The target was a UbiC transcription regulator-associated domain-containing protein from Clostridia, or possibly one domain of it.

Target sequence: MEREVQMRHMFEELTGYESRDVKLKMDGYPASPMQIVQAHMLREETVYMRDYILDERGNVKELCFHRVTNK

Starting antibody Fv, with the heavy chain (HC) and light chain (LC) each numbered sequentially: VH: QVQLVQSGAEVKKPGASVKVSCKAFGYTFTLFDIHWVRQAPGQGLEWVGWIYPNYGSTNYAQKFQGRVTMTRDTSISTAYMELSRLRSDDTAVYYCARVSLFKLGLDIWGQGTMVTVSS VL: DIQMTQSPSSVSASVGDRVTIACRASESVENFLNWYQQRPGKAPQLLIYAASNLASGVPSRFSGSGSGTDFTLTINSLQPEDFATYYCQQLWFNQATFGGGTKLEIK

Folding the sequences together gives this model.
Amino acid sequence: MEREVQMRHMFEELTGYESRDVKLKMDGYPASPMQIVQAHMLREETVYMRDYILDERGNVKELCFHRVTNK
Amino acid sequence: QVQLVQSGAEVKKPGASVKVSCKAFGYTFTLFDIHWVRQAPGQGLEWVGWIYPNYGSTNYAQKFQGRVTMTRDTSISTAYMELSRLRSDDTAVYYCARVSLFKLGLDIWGQGTMVTVSS
Amino acid sequence: DIQMTQSPSSVSASVGDRVTIACRASESVENFLNWYQQRPGKAPQLLIYAASNLASGVPSRFSGSGSGTDFTLTINSLQPEDFATYYCQQLWFNQATFGGGTKLEIK
């Protein structure tokens, strides 16, 4: 229940990024908010780090999720 | 009830284009990826690509890159797949399917649209 | 793209038999492997998701196993309604690839 609510909030956050023309990627590939949330739900033992790629004005241009492999 | 309803069968000549529609009912259309999958007579399932309706972003199988265009009209909860420069081996049933929420699978399928390409 | 190889391409079996269908991915898909059942003239139906989870309404005689590159669908105590073609599918983030299918014929 609480985890599902957290994932719904993440889903809303990611759709918000797309509405502002921010590109979403996961492990180097374009990904929809649904795909990113589903990966977090199904890969409970996998940790993702967020990388924010900025444009020349400092606005977020891309949000990239990368699987952490050396923990 | 959640369902996907597709447009009717099409007969086309080689070199033409076809546009198949897929209308969603019973859920929030913009939030779920729509996949397109085709099946030639007597053959297996072949993934064509997906569209994310909220933003219109797409990803196509390499085989179809340059010939397929996926679009949507969110005001009528409808996804489209257009395949150009048709040839006889594009004869197939074309399905749309929705990705499940929190389960990584295609849980709702349209009824399929037969596209026949013959000279 | 990731290639999915299914074997066998067809199998003929009797009611009550145990049938096993294999699926191999060209690179690891972790547990992002689905199975679909397609009866003649019908759209596919989701049977198993995330390698081993039964979809809603699927009888317990169906089971899935495996991870990484090698996956198996098992049907225990085959029933006449199980006459169908079965497809594995990887759905790795933004891509999907189907196996070639296994046609199950019931004697």

All structures and outcomes were computed, and none was confirmed by experiment.

Round 1 paired HC Ser100Lys with LC Phe93Gly. The serine's backbone had hydrogen-bonded to target Gln38, and the phenylalanine had rested against target Met26, Ala39 and Arg43. Applied to the starting design, the pair was predicted to be detrimental to binding. The variant could not be placed reliably on the target, leaving the cause open. The start remained the parent, the design on which further mutations were made.

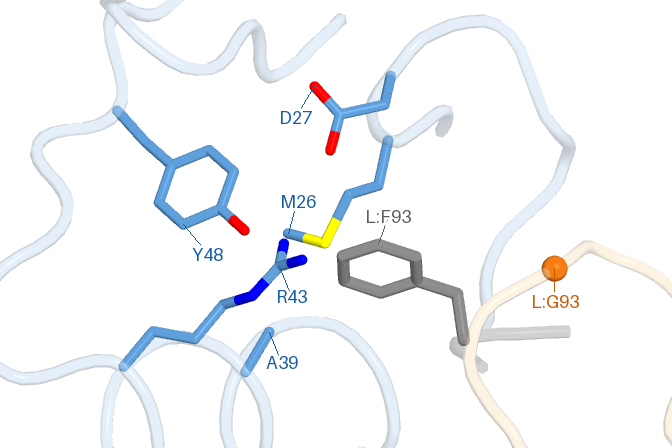
LC Phe93Gly overlaid on the parent's pose near target Met26, Ala39 and Arg43, with the old side chain gray, the new orange and target residues blue. Only one of the repeated predictions is pictured each time, with dashes for its possible hydrogen bonds; the text follows the consensus of the predictions, so the two can differ.

Round 2 tried HC Tyr52Val in CDR-H2, where the ring had touched target Glu18, Ser32 and Pro33. The computed verdict was inconsequential, and the parent stayed. Valine reached only target Ser32, suggesting that the tyrosine's wider contacts brought little net benefit.

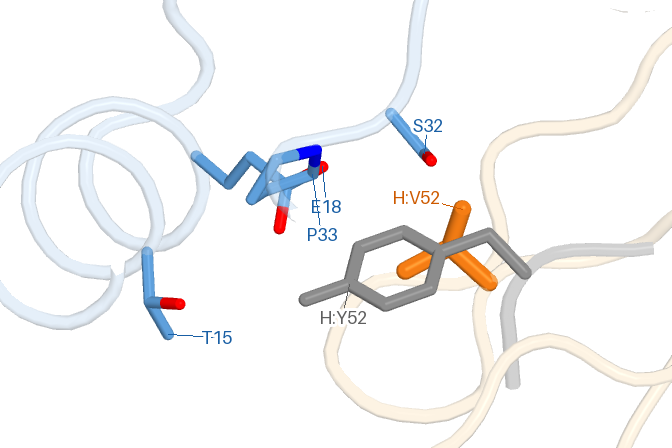
HC Tyr52Val beside target Thr15, Glu18, Ser32 and Pro33.

Round 3 made HC Val99Asp, at a CDR-H3 residue that had grazed target Gln38. Predicted binding was down, and the mutation was dropped. No dependable pose emerged, though partly burying a charge at the base of the loop may have been costly.

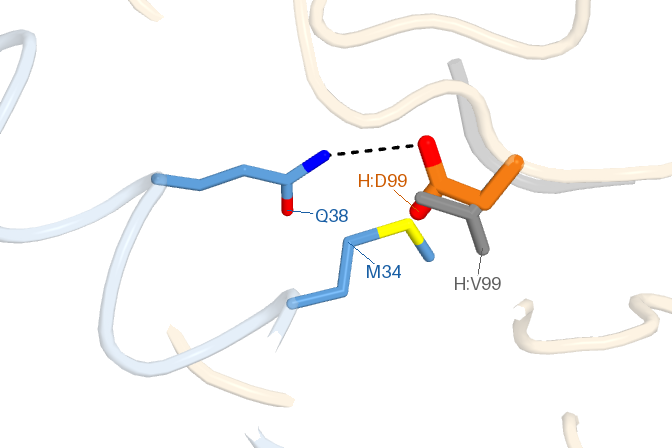
HC Val99Asp near target Met34 and Gln38.

Round 4 combined HC Tyr52Asn and HC Leu101Val. The tyrosine had met target Glu18, Ser32 and Pro33, and the leucine target Met34. Together they were predicted to be strongly detrimental, and neither was kept. The pose was uncertain. Shrinking two side chains at once may have removed too much nonpolar surface.

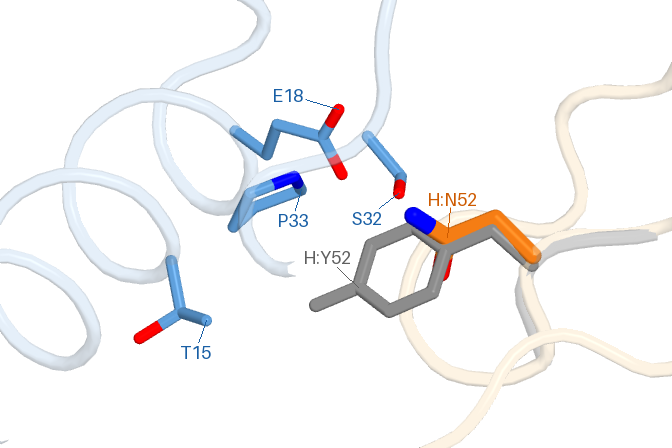
HC Tyr52Asn overlaid on the parent's pose near target Glu18, Ser32 and Pro33.

Round 5 brought HC Asp33Glu and LC Phe93Thr. The aspartate had hydrogen-bonded to target Ser32 and Gln35, while the phenylalanine had lain against target Met26, Ala39 and Arg43. The modelled verdict was detrimental, so the parent stood. A longer acid might fit those hydrogen bonds poorly, but there was no trustworthy pose to check.

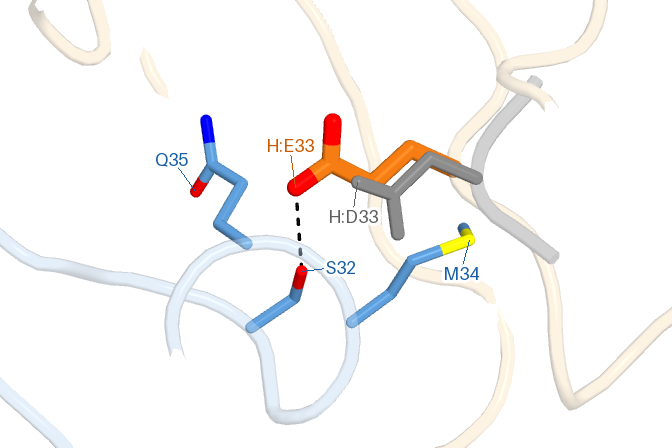
HC Asp33Glu beside target Ser32, Met34 and Gln35.

Round 6 tested HC Trp50Ala with LC Glu30Asp. The tryptophan had contacted target Gln35, and the glutamate had formed salt bridges with target Arg43 and Arg67. Predicted binding was flat, and the parent was retained. Neither new residue held a steady contact. Gains elsewhere, including HC Phe32 against target Phe11 and HC Val99 against target Met34, may have compensated.

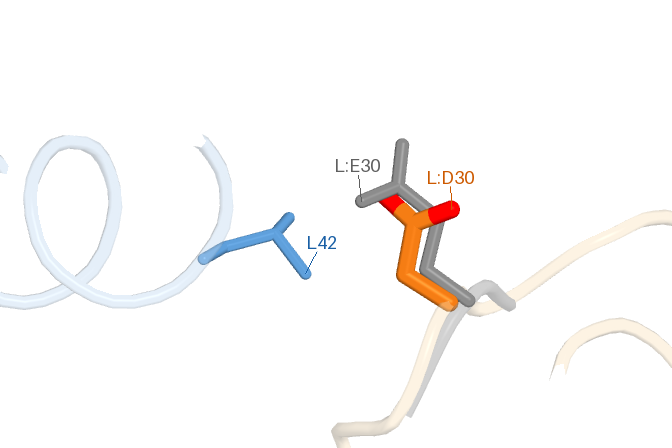
LC Glu30Asp near target Leu42, with the parent overlaid on the new pose.

Round 7 joined HC Leu104Phe to LC Phe93Gly. The leucine had sat against target Gln38 and Leu42, and the LC ring against target Met26, Ala39 and Arg43. The pair was predicted to benefit binding, and this variant became the parent. HC Phe104 spanned target Met34, Gln38 and Leu42, successive turns on one helix face, while the backbones of LC Gly93 and LC Leu91 hydrogen-bonded to target Gln38. The broad ring probably covered the helix better, and glycine may have let CDR-L3 approach, though neither mutation was tested alone.

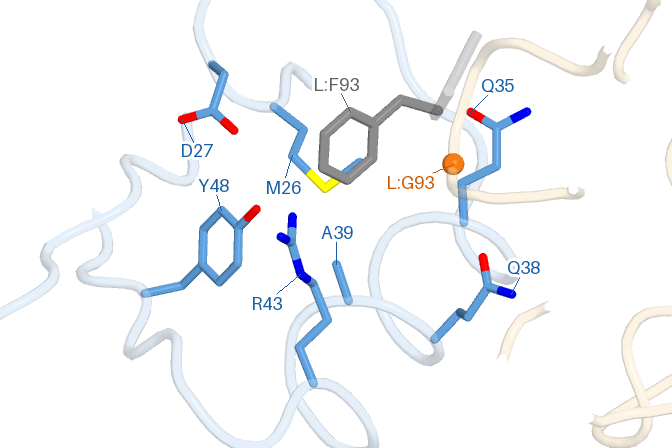
LC Phe93Gly among target Met26, Gln38, Ala39 and Arg43.

Round 8 introduced HC Phe104Arg and LC Phe32Leu. Both rings had leaned on target Gln38 and Leu42, and the HC ring also on target Met34. The computed verdict was strongly detrimental, and both mutations were discarded. Arginine lost target Met34, leucine held only target Leu42, and both LC backbone bonds to target Gln38 disappeared. A charge and a smaller side chain probably suited this largely nonpolar face poorly.

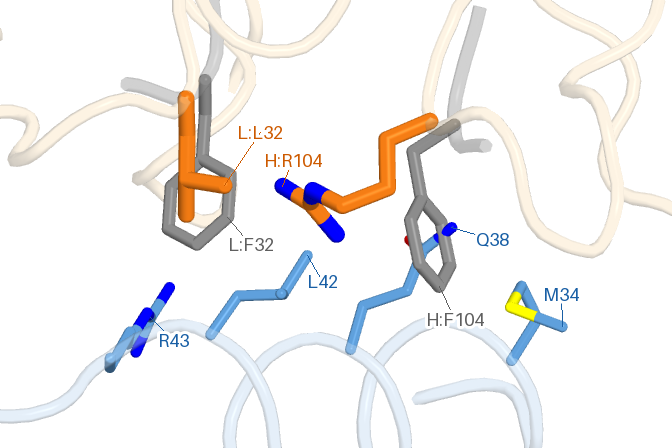
HC Phe104Arg and LC Phe32Leu against target Met34, Gln38, Leu42 and Arg43.

Round 9 made LC Asn31Lys and LC Gln95Phe, at two positions without any consistent target contact. Predicted binding was sharply up, and both were carried forward. LC Lys31 still made no steady contact, but LC Phe95 settled against target Tyr29. HC Trp50 also gained target Pro30, and the backbone of LC Trp92 hydrogen-bonded to target Arg43. The new aromatic pairing was a plausible reason, although the lysine could have contributed indirectly.

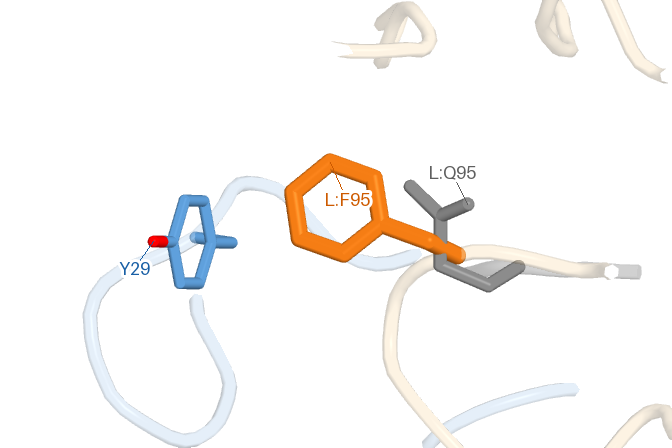
LC Gln95Phe beside target Tyr29.

Round 10 tried LC Asn94Met, where the asparagine had touched target Tyr29. On the new parent it was predicted to be detrimental, and it was not kept. Methionine lay against target Ala31 and Gln35 instead, while HC Asp33 lost its hydrogen bond to target Gln35 and HC Trp50 left target Pro30. The longer side chain may have crowded its neighbours.

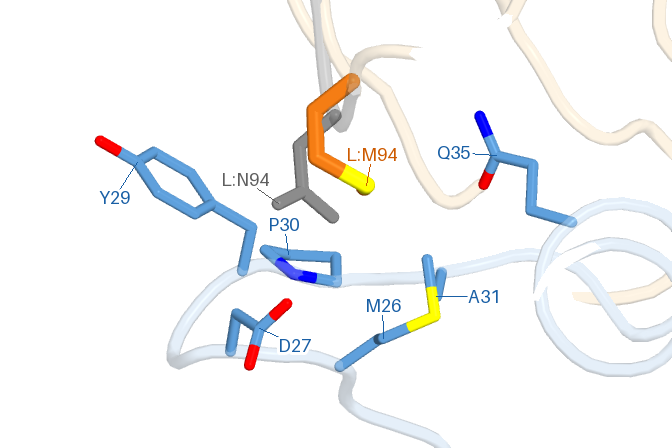
LC Asn94Met among target Met26, Tyr29, Ala31 and Gln35.

Round 11 combined HC Trp50Arg and HC Phe104Tyr. The tryptophan had covered target Pro30, Ala31, Ser32 and Gln35, and the phenylalanine target Met34, Gln38 and Leu42. The modelled verdict was strongly detrimental, leaving the parent in place. The pose shifted, with arginine only brushing target Gln35 and tyrosine sitting on target Gln38 and Met41. Losing the flat indole, adding a hydroxyl at a nonpolar patch, or both could have been responsible.

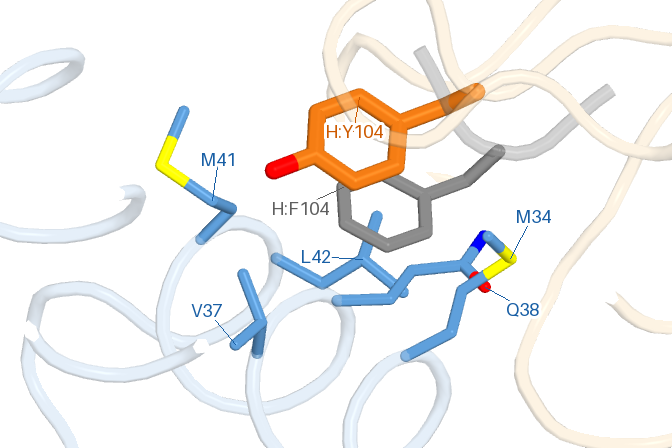
HC Phe104Tyr near target Met34, Gln38, Met41 and Leu42.

Round 12 paired HC Phe104Pro with LC Glu30Ser. The ring had spanned the target helix, while the glutamate had run along target Arg43, Glu44 and Glu45, hydrogen-bonding to the backbone of the latter two. Predicted binding was far down, and the pair was dropped. Proline kept only target Leu42, and serine merely skimmed the target loop. Both were probably too short, and proline may also have distorted CDR-H3.

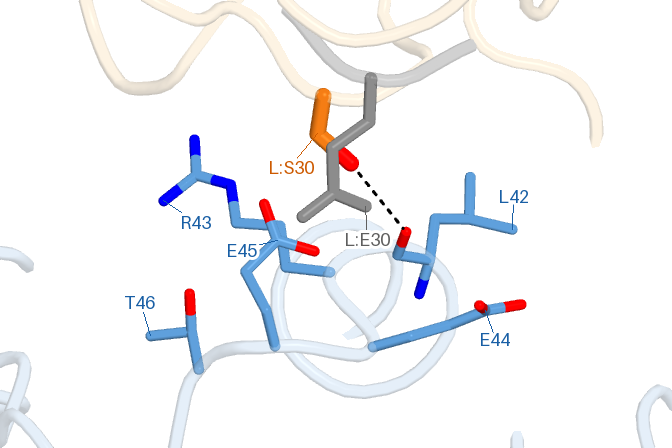
LC Glu30Ser beside target Leu42 through Thr46.

Round 13 made HC Tyr52Phe, removing the hydroxyl from a ring that had contacted target Glu18, Ser32 and Pro33. The mutation was predicted to be beneficial and entered the parent. Phenylalanine kept those contacts and added target Phe11 and Thr15. Without a polar tip to accommodate, the ring could probably nestle closer to this helix, offering packing that valine could not reach.

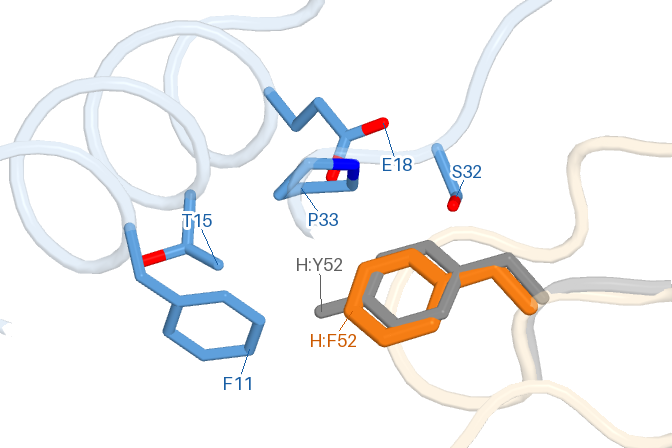
HC Tyr52Phe among target Phe11, Thr15, Glu18, Ser32 and Pro33.

Round 14 tested HC Leu31Pro in CDR-H1, where leucine had rested on target Phe11. The computed verdict was inconsequential, so leucine stayed. Proline touched the same ring, suggesting that a modest nonpolar surface sufficed.

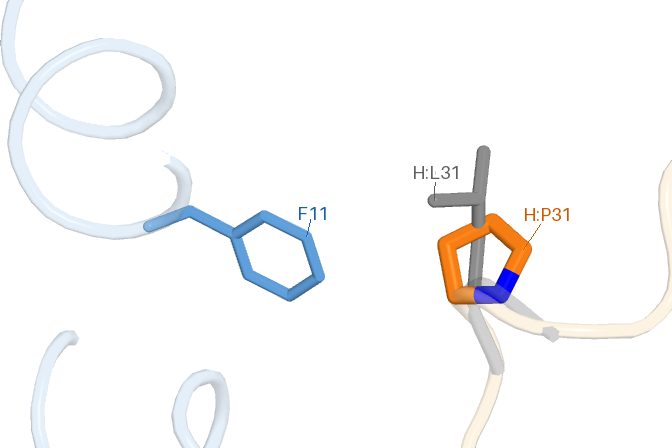
HC Leu31Pro beside target Phe11.

Round 15 brought HC Phe52Leu and LC Ser28Met. The ring had bridged target Phe11, Thr15, Glu18, Ser32 and Pro33, and the serine had hydrogen-bonded to target Glu45. Predicted binding was steeply down, and neither was adopted. Leucine sat on target Ala31, Ser32 and Gln35, HC Trp50 lost its hold on target Pro30 through Ser32, and methionine found no stable partner. Disturbed CDR-H2 packing and the missing hydrogen bond may both have mattered.

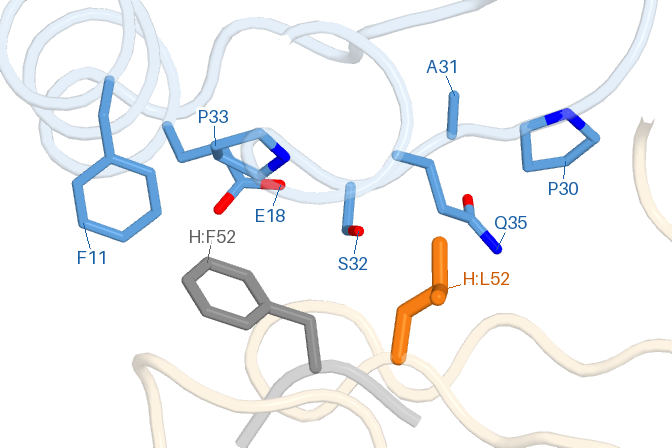
HC Phe52Leu near target Phe11, Ala31, Ser32 and Gln35.

Round 16 combined HC Ser100Met and HC Phe104Met. The serine had just brushed target Met34, and the ring had covered target Met34, Gln38 and Leu42. The pair was predicted to be neutral, and the parent was unchanged. Both methionines touched the helix only lightly. Regained hydrogen bonds, from HC Asp33 to target Gln35 and from the HC Lys103 backbone to target Gln38, may have offset the thinner packing.

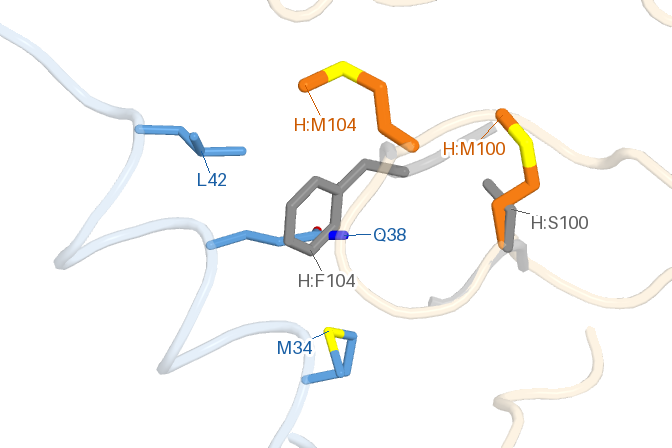
HC Ser100Met and HC Phe104Met near target Met34, Gln38 and Leu42.

Round 17 tried HC Phe104Ser with LC Glu30Asn, replacing the ring on that same helix and the glutamate along target Arg43 to Glu45. The modelled verdict was strongly detrimental, and both were set aside. Serine scarcely reached target Gln38 and Leu42, and asparagine only grazed target Thr46. The same two hydrogen bonds returned as in round 16, but apparently could not make up for shortening both side chains.

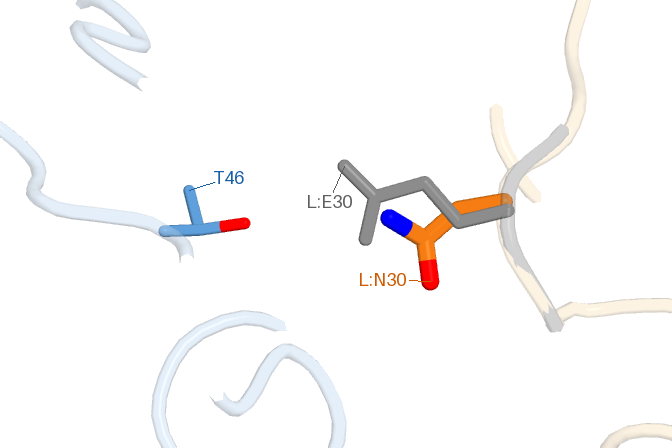
LC Glu30Asn near target Thr46, with the parent overlaid on the new pose.

The best design was that of round 13, carrying HC Tyr52Phe and Leu104Phe with LC Asn31Lys, Phe93Gly and Gln95Phe. It was predicted to bind far better than the start, with a confidently modelled interface.

Its sequence: VH: QVQLVQSGAEVKKPGASVKVSCKAFGYTFTLFDIHWVRQAPGQGLEWVGWIFPNYGSTNYAQKFQGRVTMTRDTSISTAYMELSRLRSDDTAVYYCARVSLFKFGLDIWGQGTMVTVSS VL: DIQMTQSPSSVSASVGDRVTIACRASESVEKFLNWYQQRPGKAPQLLIYAASNLASGVPSRFSGSGSGTDFTLTINSLQPEDFATYYCQQLWGNFATFGGGTKLEIK

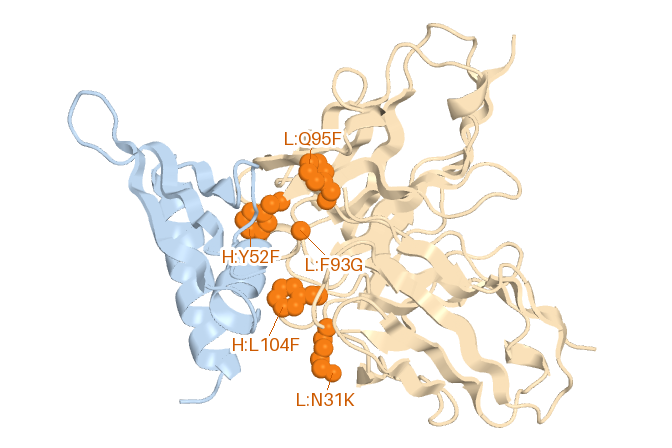
The final complex, with the target pale blue, the binder pale orange and side chains that differ from the start as orange spheres.

Overall, the predictions favored aromatic side chains on three target patches. The helix face of target Met34, Gln38 and Leu42 took HC Phe104 and LC Phe32, supported by nonpolar HC Val99 and Leu101 and a backbone hydrogen bond from LC Leu91. The surface between target Phe11 and Pro33 preferred phenylalanine at HC 52 over tyrosine, while HC Phe102, never varied, covered nearby target Met7, Arg8 and Val37. The target loop from Tyr29 to Ser32 took LC Phe95 and HC Trp50. At the rim, the favored designs kept polar hydrogen-bonding residues: LC Ser28 and Glu30 at target Glu44 and Glu45, LC Asn94 at the backbone of target Met26, and HC Asp33 at target Ser32.

The predictions argued directly against aspartate at HC 99 and methionine at LC 94. They also disfavored arginine, tyrosine, proline or serine at HC 104, and asparagine or leucine at HC 52, though each of these came with a second mutation. Proline at HC 31, and methionines at HC 100 and 104 together, were tolerated without predicted gain.